User: Which surface of the target, an F-box domain-containing protein from Rotaria, does this minibinder cover?
Target: MEFSFVQLMDLPNEILMIILKKLDNVDVLYSLMDVNTRLNQIVHDSIFTNKITLMKPIDQTLIQPDLLLDRFCSQILPKIHHKIKWLKLESASMEHILLAGDYPNLCQLDIFIMHKKPVIHFSGKKSNFHSFNHPIIKKDINLYYIVNGIL
Starting binder: MSLEELYELVLRAIESLMRMIEYMDGGEKRFWKRILELLIELLIEIARALRRRRGGGRGGGRRRGRRRFRRRRRR

Structure prediction before any mutation:
Amino acid sequence: MEFSFVQLMDLPNEILMIILKKLDNVDVLYSLMDVNTRLNQIVHDSIFTNKITLMKPIDQTLIQPDLLLDRFCSQILPKIHHKIKWLKLESASMEHILLAGDYPNLCQLDIFIMHKKPVIHFSGKKSNFHSFNHPIIKKDINLYYIVNGIL
Amino acid sequence: MSLEELYELVLRAIESLMRMIEYMDGGEKRFWKRILELLIELLIEIARALRRRRGGGRGGGRRRGRRRFRRRRRR
């Protein structure tokens, strides 16, 4: 299907960025990366790559969560992991996400545990879960427990 | 670029996007519908700015934080 972005691409970059800044960075990156050269340059800007939240909110997702994680880990994160300074993720996805890149500039890692039983115990038995042994894990690591419906 | 020119560009983008969305499904459609909502909000703000200039208040009028469309599909 050939869609014409001609009228949308007539908007100045400043206007496009004002609009896109009102969306979650993951939705912007997922939907616009590699669509065309101009949009690709826009979404590689640090305002879209600096802070990435890869969680699966149960009641609010623009992109189907399984598709989001798959494309991010295979296509998007490898291209931008060096630009990410804040990464927020769900514990169930942590291994997949952290194995997708090196994250050399990561300053803060927020891990949210969304289920009654934690998927990550941070014990030695999850040895394939080496996220805390990642070379950059000398920064702030925050653990958040989210109980059903309670923030 | 003038506010009048920006108004026309945003309006044309809205019209084009409305037609484009008809051929989309799923998460792609939800994403572009959200873009459409934000463009409509922008158009309304530009229209308000144009009316303020016609009312003789060129230097007045600064707005902060307006509610955006957050309505999504239902069904």

Model: It covers a largely hydrophobic patch near the N-terminus. The binder's first helix lies along target Phe3, Gln7, Leu8 and Ile15, and its second covers target Ile19, Lys22, Leu23 and the stretch from Asp27 to Leu32. None of these binders has been made or tested, so all structures and binding effects are predictions.

User: The starting binder is the current lead. What does Leu38Arg + Arg68Ala + Arg72Ser do to it? Leu38 rests on target Ile19, Lys22 and Leu23, while the two arginines make no lasting contact.

Model: Predicted binding is much weaker. Arg38 loses target Leu23 and brings a positive charge close to target Lys22. Repulsion is a likely cause, though the other substitutions are not tested separately.

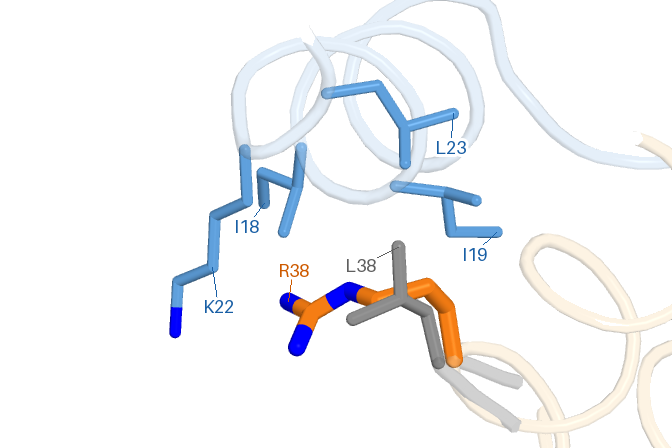
Leu38Arg beside target Ile19, Lys22 and Leu23, with the old side chain gray, the new one orange and target residues blue. Here and below, any dashes link polar atoms that lie close in one sampled model; the discussion ignores those that don't recur across predictions.

User: What about Met20Ala + Arg34Lys + Leu36Ala? Met20 touches target Phe3 and Phe5, Arg34 touches target Leu23, and Leu36 has no regular partner.

Model: This is a better predicted binder and becomes the current lead. Ala20 keeps only target Phe3, and Lys34 still meets target Leu23. The contacts do not explain the gain.

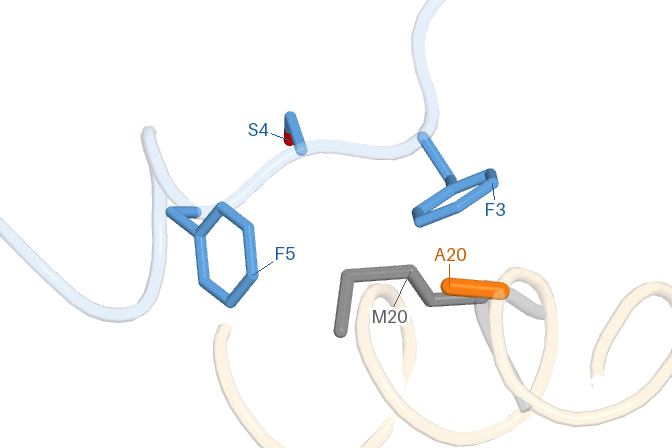
Met20Ala with target Phe3, Ser4 and Phe5.

User: And Leu9Phe + Val10Ala + Phe31Ile? The first two positions graze target Leu11, while Phe31 nestles among target Leu23, Asp27, Val28, Ser31 and Leu32.

Model: These are expected to hurt badly, and no reliable pose emerges. Isoleucine may be too short to fill the site that the aromatic ring occupies.

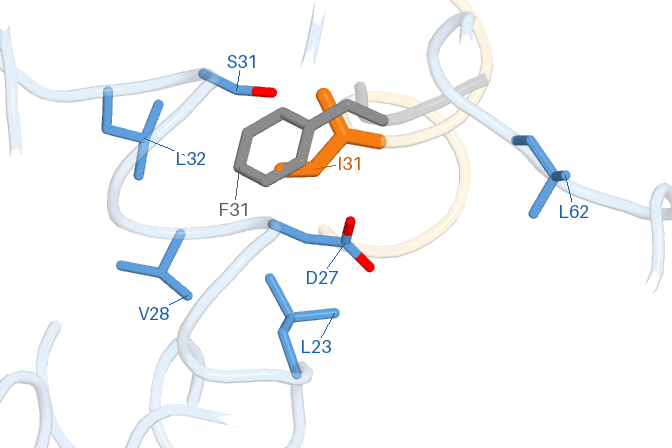
Phe31Ile with target Leu23, Asp27, Val28, Ser31 and Leu32.

User: How does Arg12Glu + Phe31Tyr + Leu38Val + Leu39Glu fare? Arg12 brushes target Gln7, Phe31 fills its site by target Leu23, and both leucines touch target Ile19.

Model: It is a far poorer predicted binder, with an uncertain placement. Glu39 would put a charge against a hydrophobic side chain, one of several possible causes.

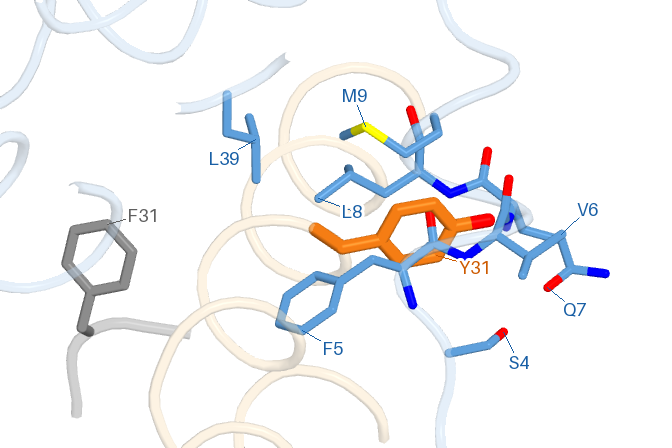
Phe31Tyr, laid onto the earlier design's pose, with target Phe5, Gln7 and Leu8 among the residues drawn.

User: What happens with Leu9Lys + Ala20Met + Leu43Ala + Gly55Asp? Leu9 skims target Asp10 and Leu11, Ala20 touches target Phe3, and the others have no lasting contact.

Model: Predicted binding is about the same, so the current lead stays. Lys9 forms a salt bridge with target Asp10, and Met20 reaches target Phe3, Ser4 and Phe5. Extra contacts evidently need not add up to a gain.

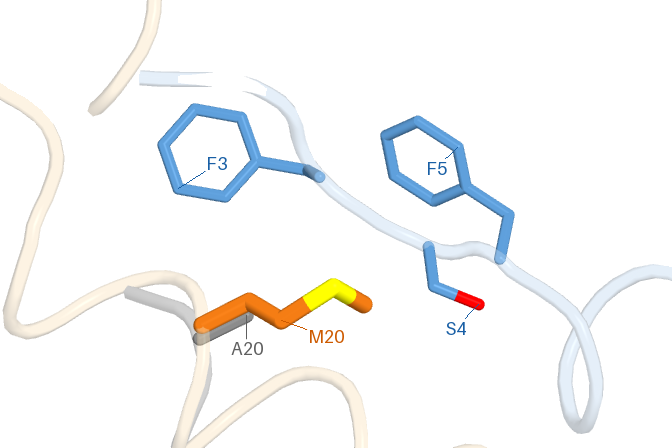
Ala20Met with target Phe3, Ser4 and Phe5.

User: What about Leu9Tyr + Leu38Val + Leu42Phe? Leu9 lies at the edge by target Asp10, while Leu38 and Leu42 share target Ile19.

Model: Predicted binding falls sharply, with no dependable pose. Reshaping both leucines may spoil the fit around target Ile19.

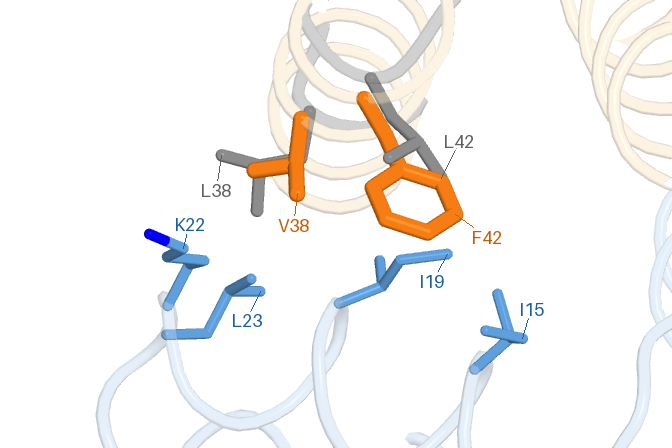
Leu38Val + Leu42Phe with target Ile15, Ile19, Lys22 and Leu23.

User: And Phe31Tyr + Ile35Leu + Leu38Glu + Leu42Asp? Together, the old side chains cover the stretch from target Ile19 and Leu23 to Leu32.

Model: This set is expected to hurt greatly, and the binder cannot be placed with confidence. The acids might suit target Lys22, but covering target Ile19 would probably cost them their contact with water.

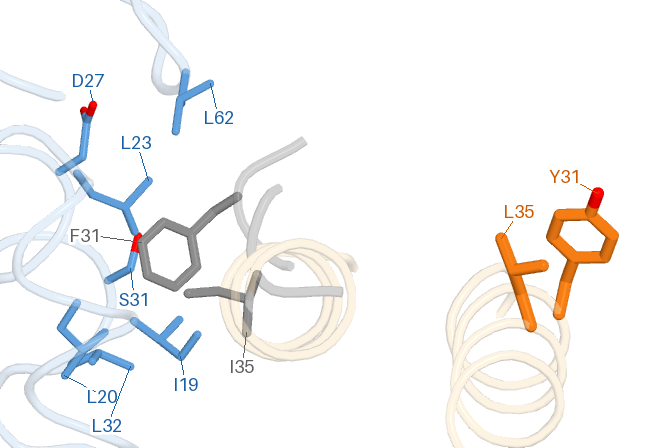
Phe31Tyr + Ile35Leu, laid onto the earlier design's pose, with target Ile19, Leu23, Ser31 and Leu32.

User: How about Leu9Val + Ala20Leu + Arg30His + Leu39Lys? Leu9 grazes target Asp10, Ala20 meets target Phe3, Arg30 hydrogen-bonds to the backbone of target Leu62, and Leu39 touches target Ile19.

Model: Predicted binding is far weaker, and the pose is unresolved. As with glutamate, a charge at position 39 may be the trouble, although the other substitutions could contribute.

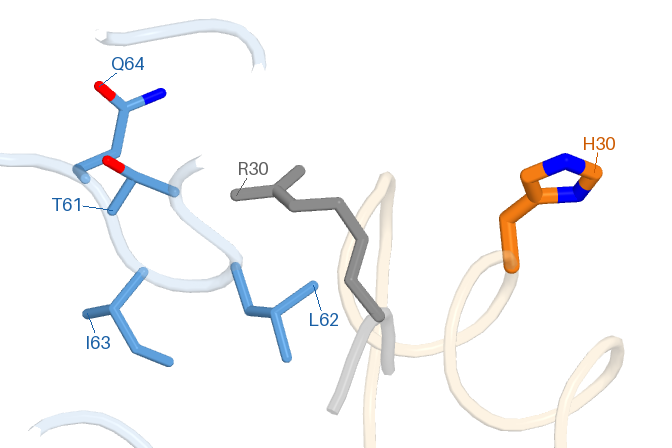
Arg30His, laid onto the earlier design's pose, with target Thr61, Leu62 and Ile63.

User: What does Leu6Asp + Ala13Lys + Ile35Arg do? Leu6 sits on target Ile15, Ala13 on target Leu8 and Leu11, and Ile35 on target Ile19 and Leu23.

Model: It gives a much poorer predicted binder with no convincing pose. Each substitution puts a charge into a hydrophobic contact, which is probably costly.

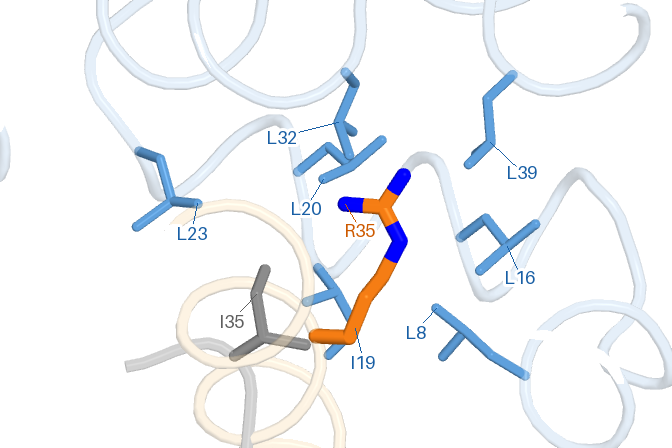
Ile35Arg, laid onto the earlier design's pose, with target Ile19, Leu20, Leu23 and Leu32.

User: And Phe31Met + Leu39Val + Leu42Met? Phe31 sits between target Leu23 and Leu32, and the leucines contact target Ile19.

Model: Predicted binding is much weaker, again without a reliable pose. All the replacements are hydrophobic, which suggests that shape matters too.

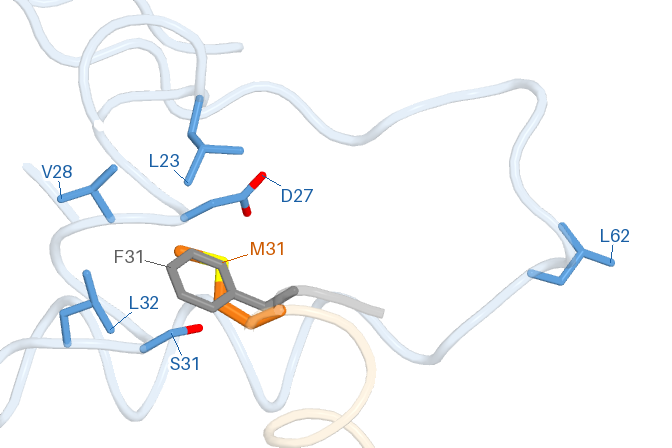
Phe31Met with target Leu23, Val28, Ser31 and Leu32.

User: What about Glu4Asn + Gly27Arg + Ile35Val + Leu38Ala? Glu4 has no regular partner, Gly27 skims target Leu62 and Ile63, and Ile35 and Leu38 cover target Ile19 and Leu23.

Model: Predicted binding is stronger, and this becomes the current lead. Binder Arg27 forms a salt bridge with target Asp27 and leans on target Tyr30. Binder Lys34 now also pairs with target Asp27, and binder Glu41 with target Lys22. These pairings may outweigh the lighter packing of Val35 and Ala38 and the loss of binder Arg30's hydrogen bond.

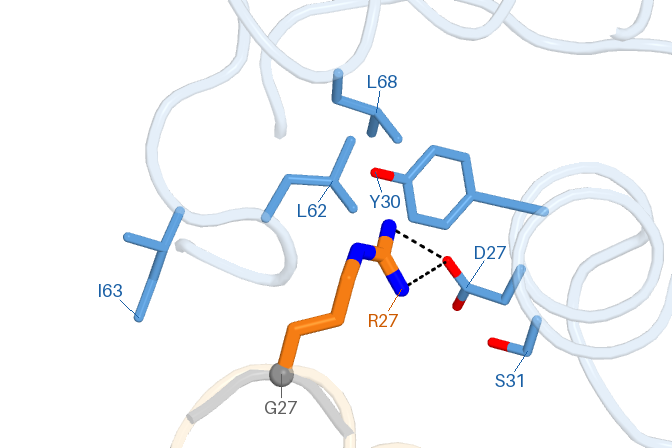
Gly27Arg with target Asp27, Tyr30 and Ser31.

User: How does Arg12Asn + Ala13Ile + Arg27Glu + Leu42Ile fare? Arg12 brushes target Gln7, Ala13 touches target Leu8, Arg27 pairs with target Asp27, and Leu42 meets target Ile19.

Model: It is a far poorer predicted binder. Glu27 loses the salt bridge and is probably repelled by target Asp27. Ile13 and Ile42 reach more neighbors, but binder Met1, Ser16 and Phe31 lose contacts, suggesting a disturbed fit.

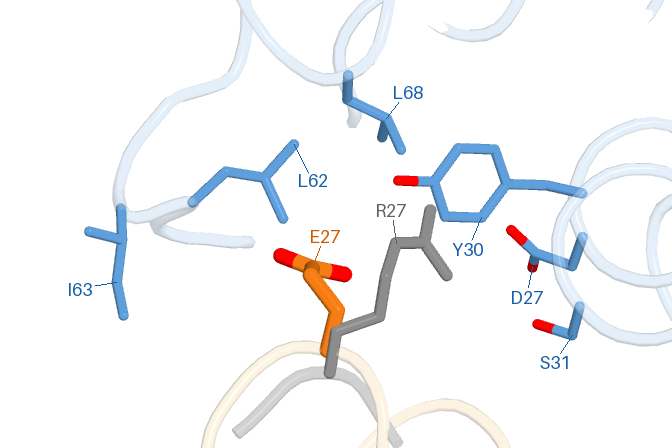
Arg27Glu with target Asp27, Tyr30, Leu62 and Ile63.

User: And Arg12Tyr + Met24Gln + Arg30Gln + Phe31Tyr? The arginines graze target Gln7 and Thr61 respectively, Met24 touches target Phe3, and Phe31 occupies its usual site.

Model: These are expected to hurt severely, leaving no trustworthy pose. Tyrosine's hydroxyl may fit poorly among target Leu23, Val28 and Leu32, though it never appears as a lone substitution.

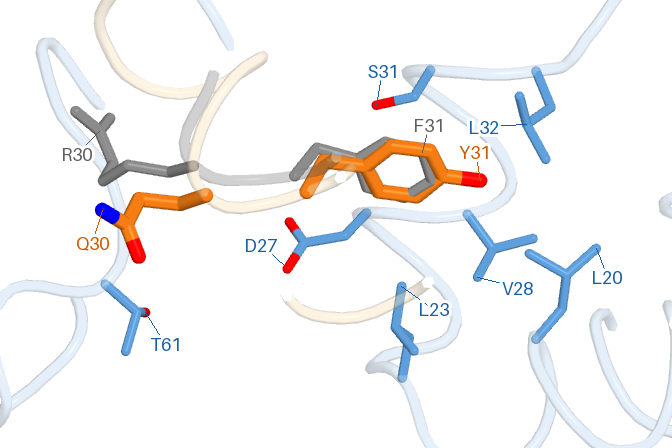
Phe31Tyr + Arg30Gln, laid onto the earlier design's pose, with target Leu23, Val28, Leu32 and Thr61.

User: What happens with Leu9Lys + Leu39Met + Glu41Gln + Ile44Glu? Leu9 skims target Asp10, Leu39 touches target Ile19, Glu41 pairs with target Lys22, and Ile44 makes no lasting contact.

Model: They are expected to help, and the design becomes the current lead. Lys9 pairs with target Asp10, and Met39 spans target Leu8 and Ile19. Gln41 rests against target Lys22 while binder Glu45 takes over that salt bridge. Lys9 appeared earlier without a net gain, so methionine's longer hydrophobic reach may matter, but no substitution is isolated.

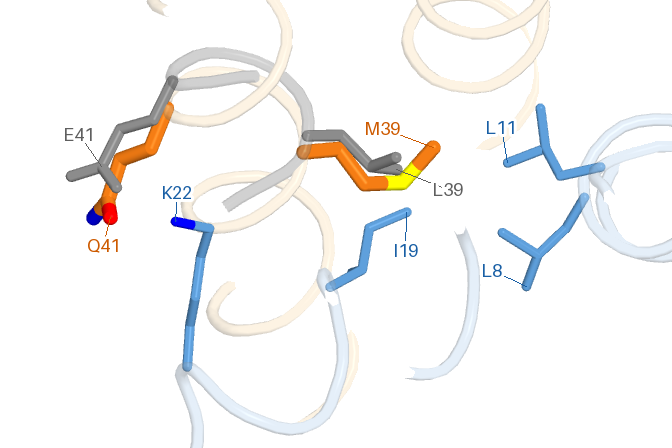
Leu39Met + Glu41Gln with target Leu8, Leu11, Ile19 and Lys22.

User: What about Arg12Asn + Arg27Ile + Phe31Ile + Lys34Gly? Arg12 brushes target Gln7, Arg27 and Lys34 pair with target Asp27, and Phe31 lies against target Leu23, Val28 and Leu32.

Model: Predicted binding is weaker. Ile31 touches only target Asp27 and Tyr30, and Ile27 meets target Tyr30 and Leu68. Both salt bridges go, though binder Arg30 supplies a replacement. The vacated hydrophobic site is a likely cost, and Gly34 may loosen the helix.

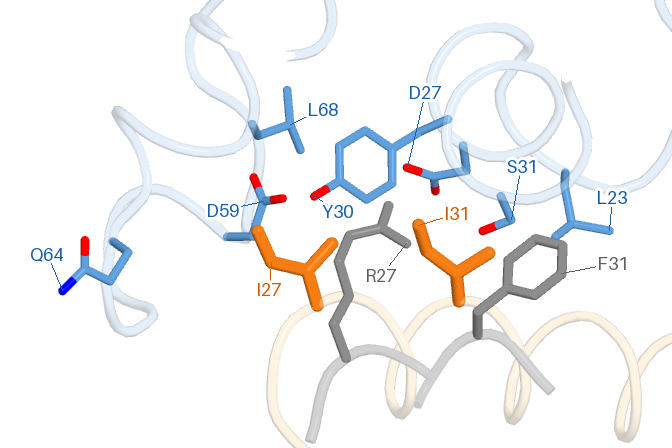
Phe31Ile + Arg27Ile with target Leu23, Asp27, Tyr30 and Leu68.

User: And Lys9Asn + Phe31Tyr + Gln41His + Leu42Phe? Lys9 pairs with target Asp10, Phe31 fills its site, Gln41 touches target Lys22, and Leu42 touches target Ile19.

Model: This is a much poorer predicted binder whose placement is uncertain. Tyr31 and Phe42 both appear in earlier designs that lose their pose, so crowding at either is plausible.

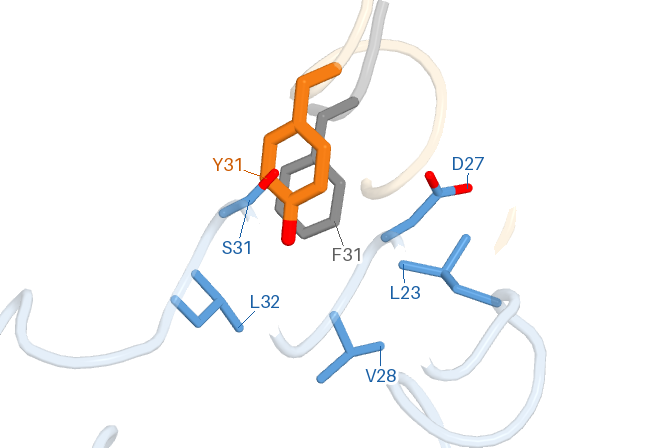
Phe31Tyr with target Leu23, Asp27, Val28, Ser31 and Leu32.

User: How about Arg12Ser + Arg19Trp + Arg27Tyr + Lys34Leu? Arg12 grazes target Gln7, Arg19 has no regular partner, and Arg27 and Lys34 pair with target Asp27 while touching target Tyr30 and Leu23 respectively.

Model: Predicted binding is essentially unchanged, and the current lead stays. Tyr27 hydrogen-bonds to target Asp27 and contacts target Tyr30 and Leu68. Ser12 hydrogen-bonds to target Gln7, and Leu34 keeps target Leu23. These contacts may offset the lost salt bridges.

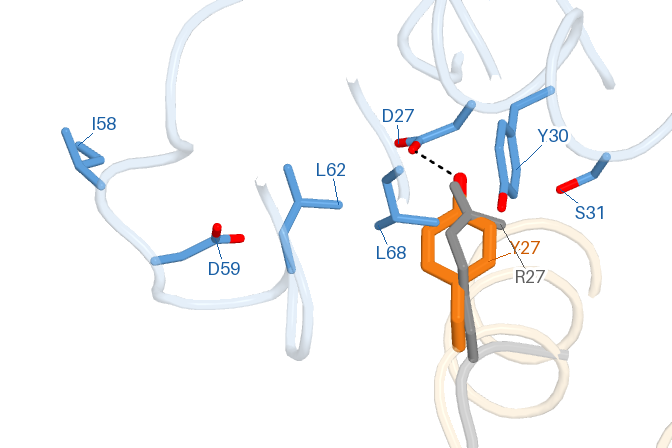
Arg27Tyr with target Asp27, Tyr30 and Leu68.

User: Which design is best overall?

Model: The one that adds Leu9Lys + Leu39Met + Glu41Gln + Ile44Glu to the earlier Met20Ala + Arg34Lys + Leu36Ala and Glu4Asn + Gly27Arg + Ile35Val + Leu38Ala. Its predicted binding is far stronger than the starting binder's, and its interface is modelled with confidence.
Final binder: MSLNELYEKVLRAIESLMRAIEYMDGREKRFWKKVAEAMIQLLEEIARALRRRRGGGRGGGRRRGRRRFRRRRRR

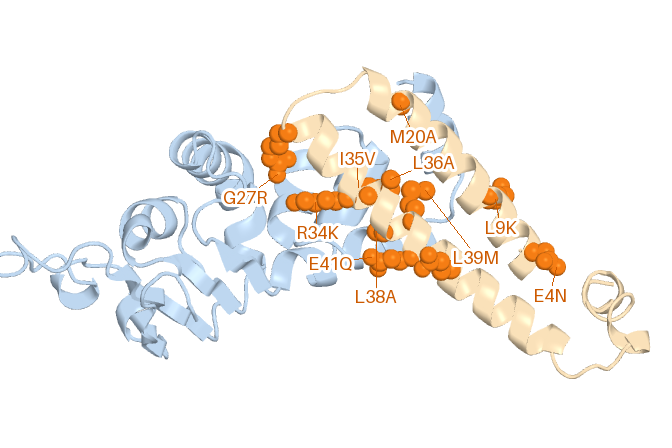
The whole final complex, with the target pale blue, the binder pale orange and side chains that differ from the start as orange spheres.

User: What does this target want from a binder?

Model: The predictions favor a well-fitted hydrophobic center. Binder Phe31 sits among target Leu23, Val28 and Leu32, Trp32 covers target Phe5 and Leu8, Leu6 meets target Ile15, and Met39 and Leu42 meet target Ile19. Every design replacing Phe31 or Leu42 fares worse, though always alongside other substitutions. Small side chains are accommodated at binder positions 20, 35 and 38.

Around the rim, they favor complementary polar groups: binder Lys9 for target Asp10, binder Glu45 for target Lys22, and binder Arg27 and Lys34 for target Asp27, where tyrosine with leucine serves about as well. They disfavor charges in the hydrophobic center, a positive charge beside target Lys22 and an acid facing target Asp27.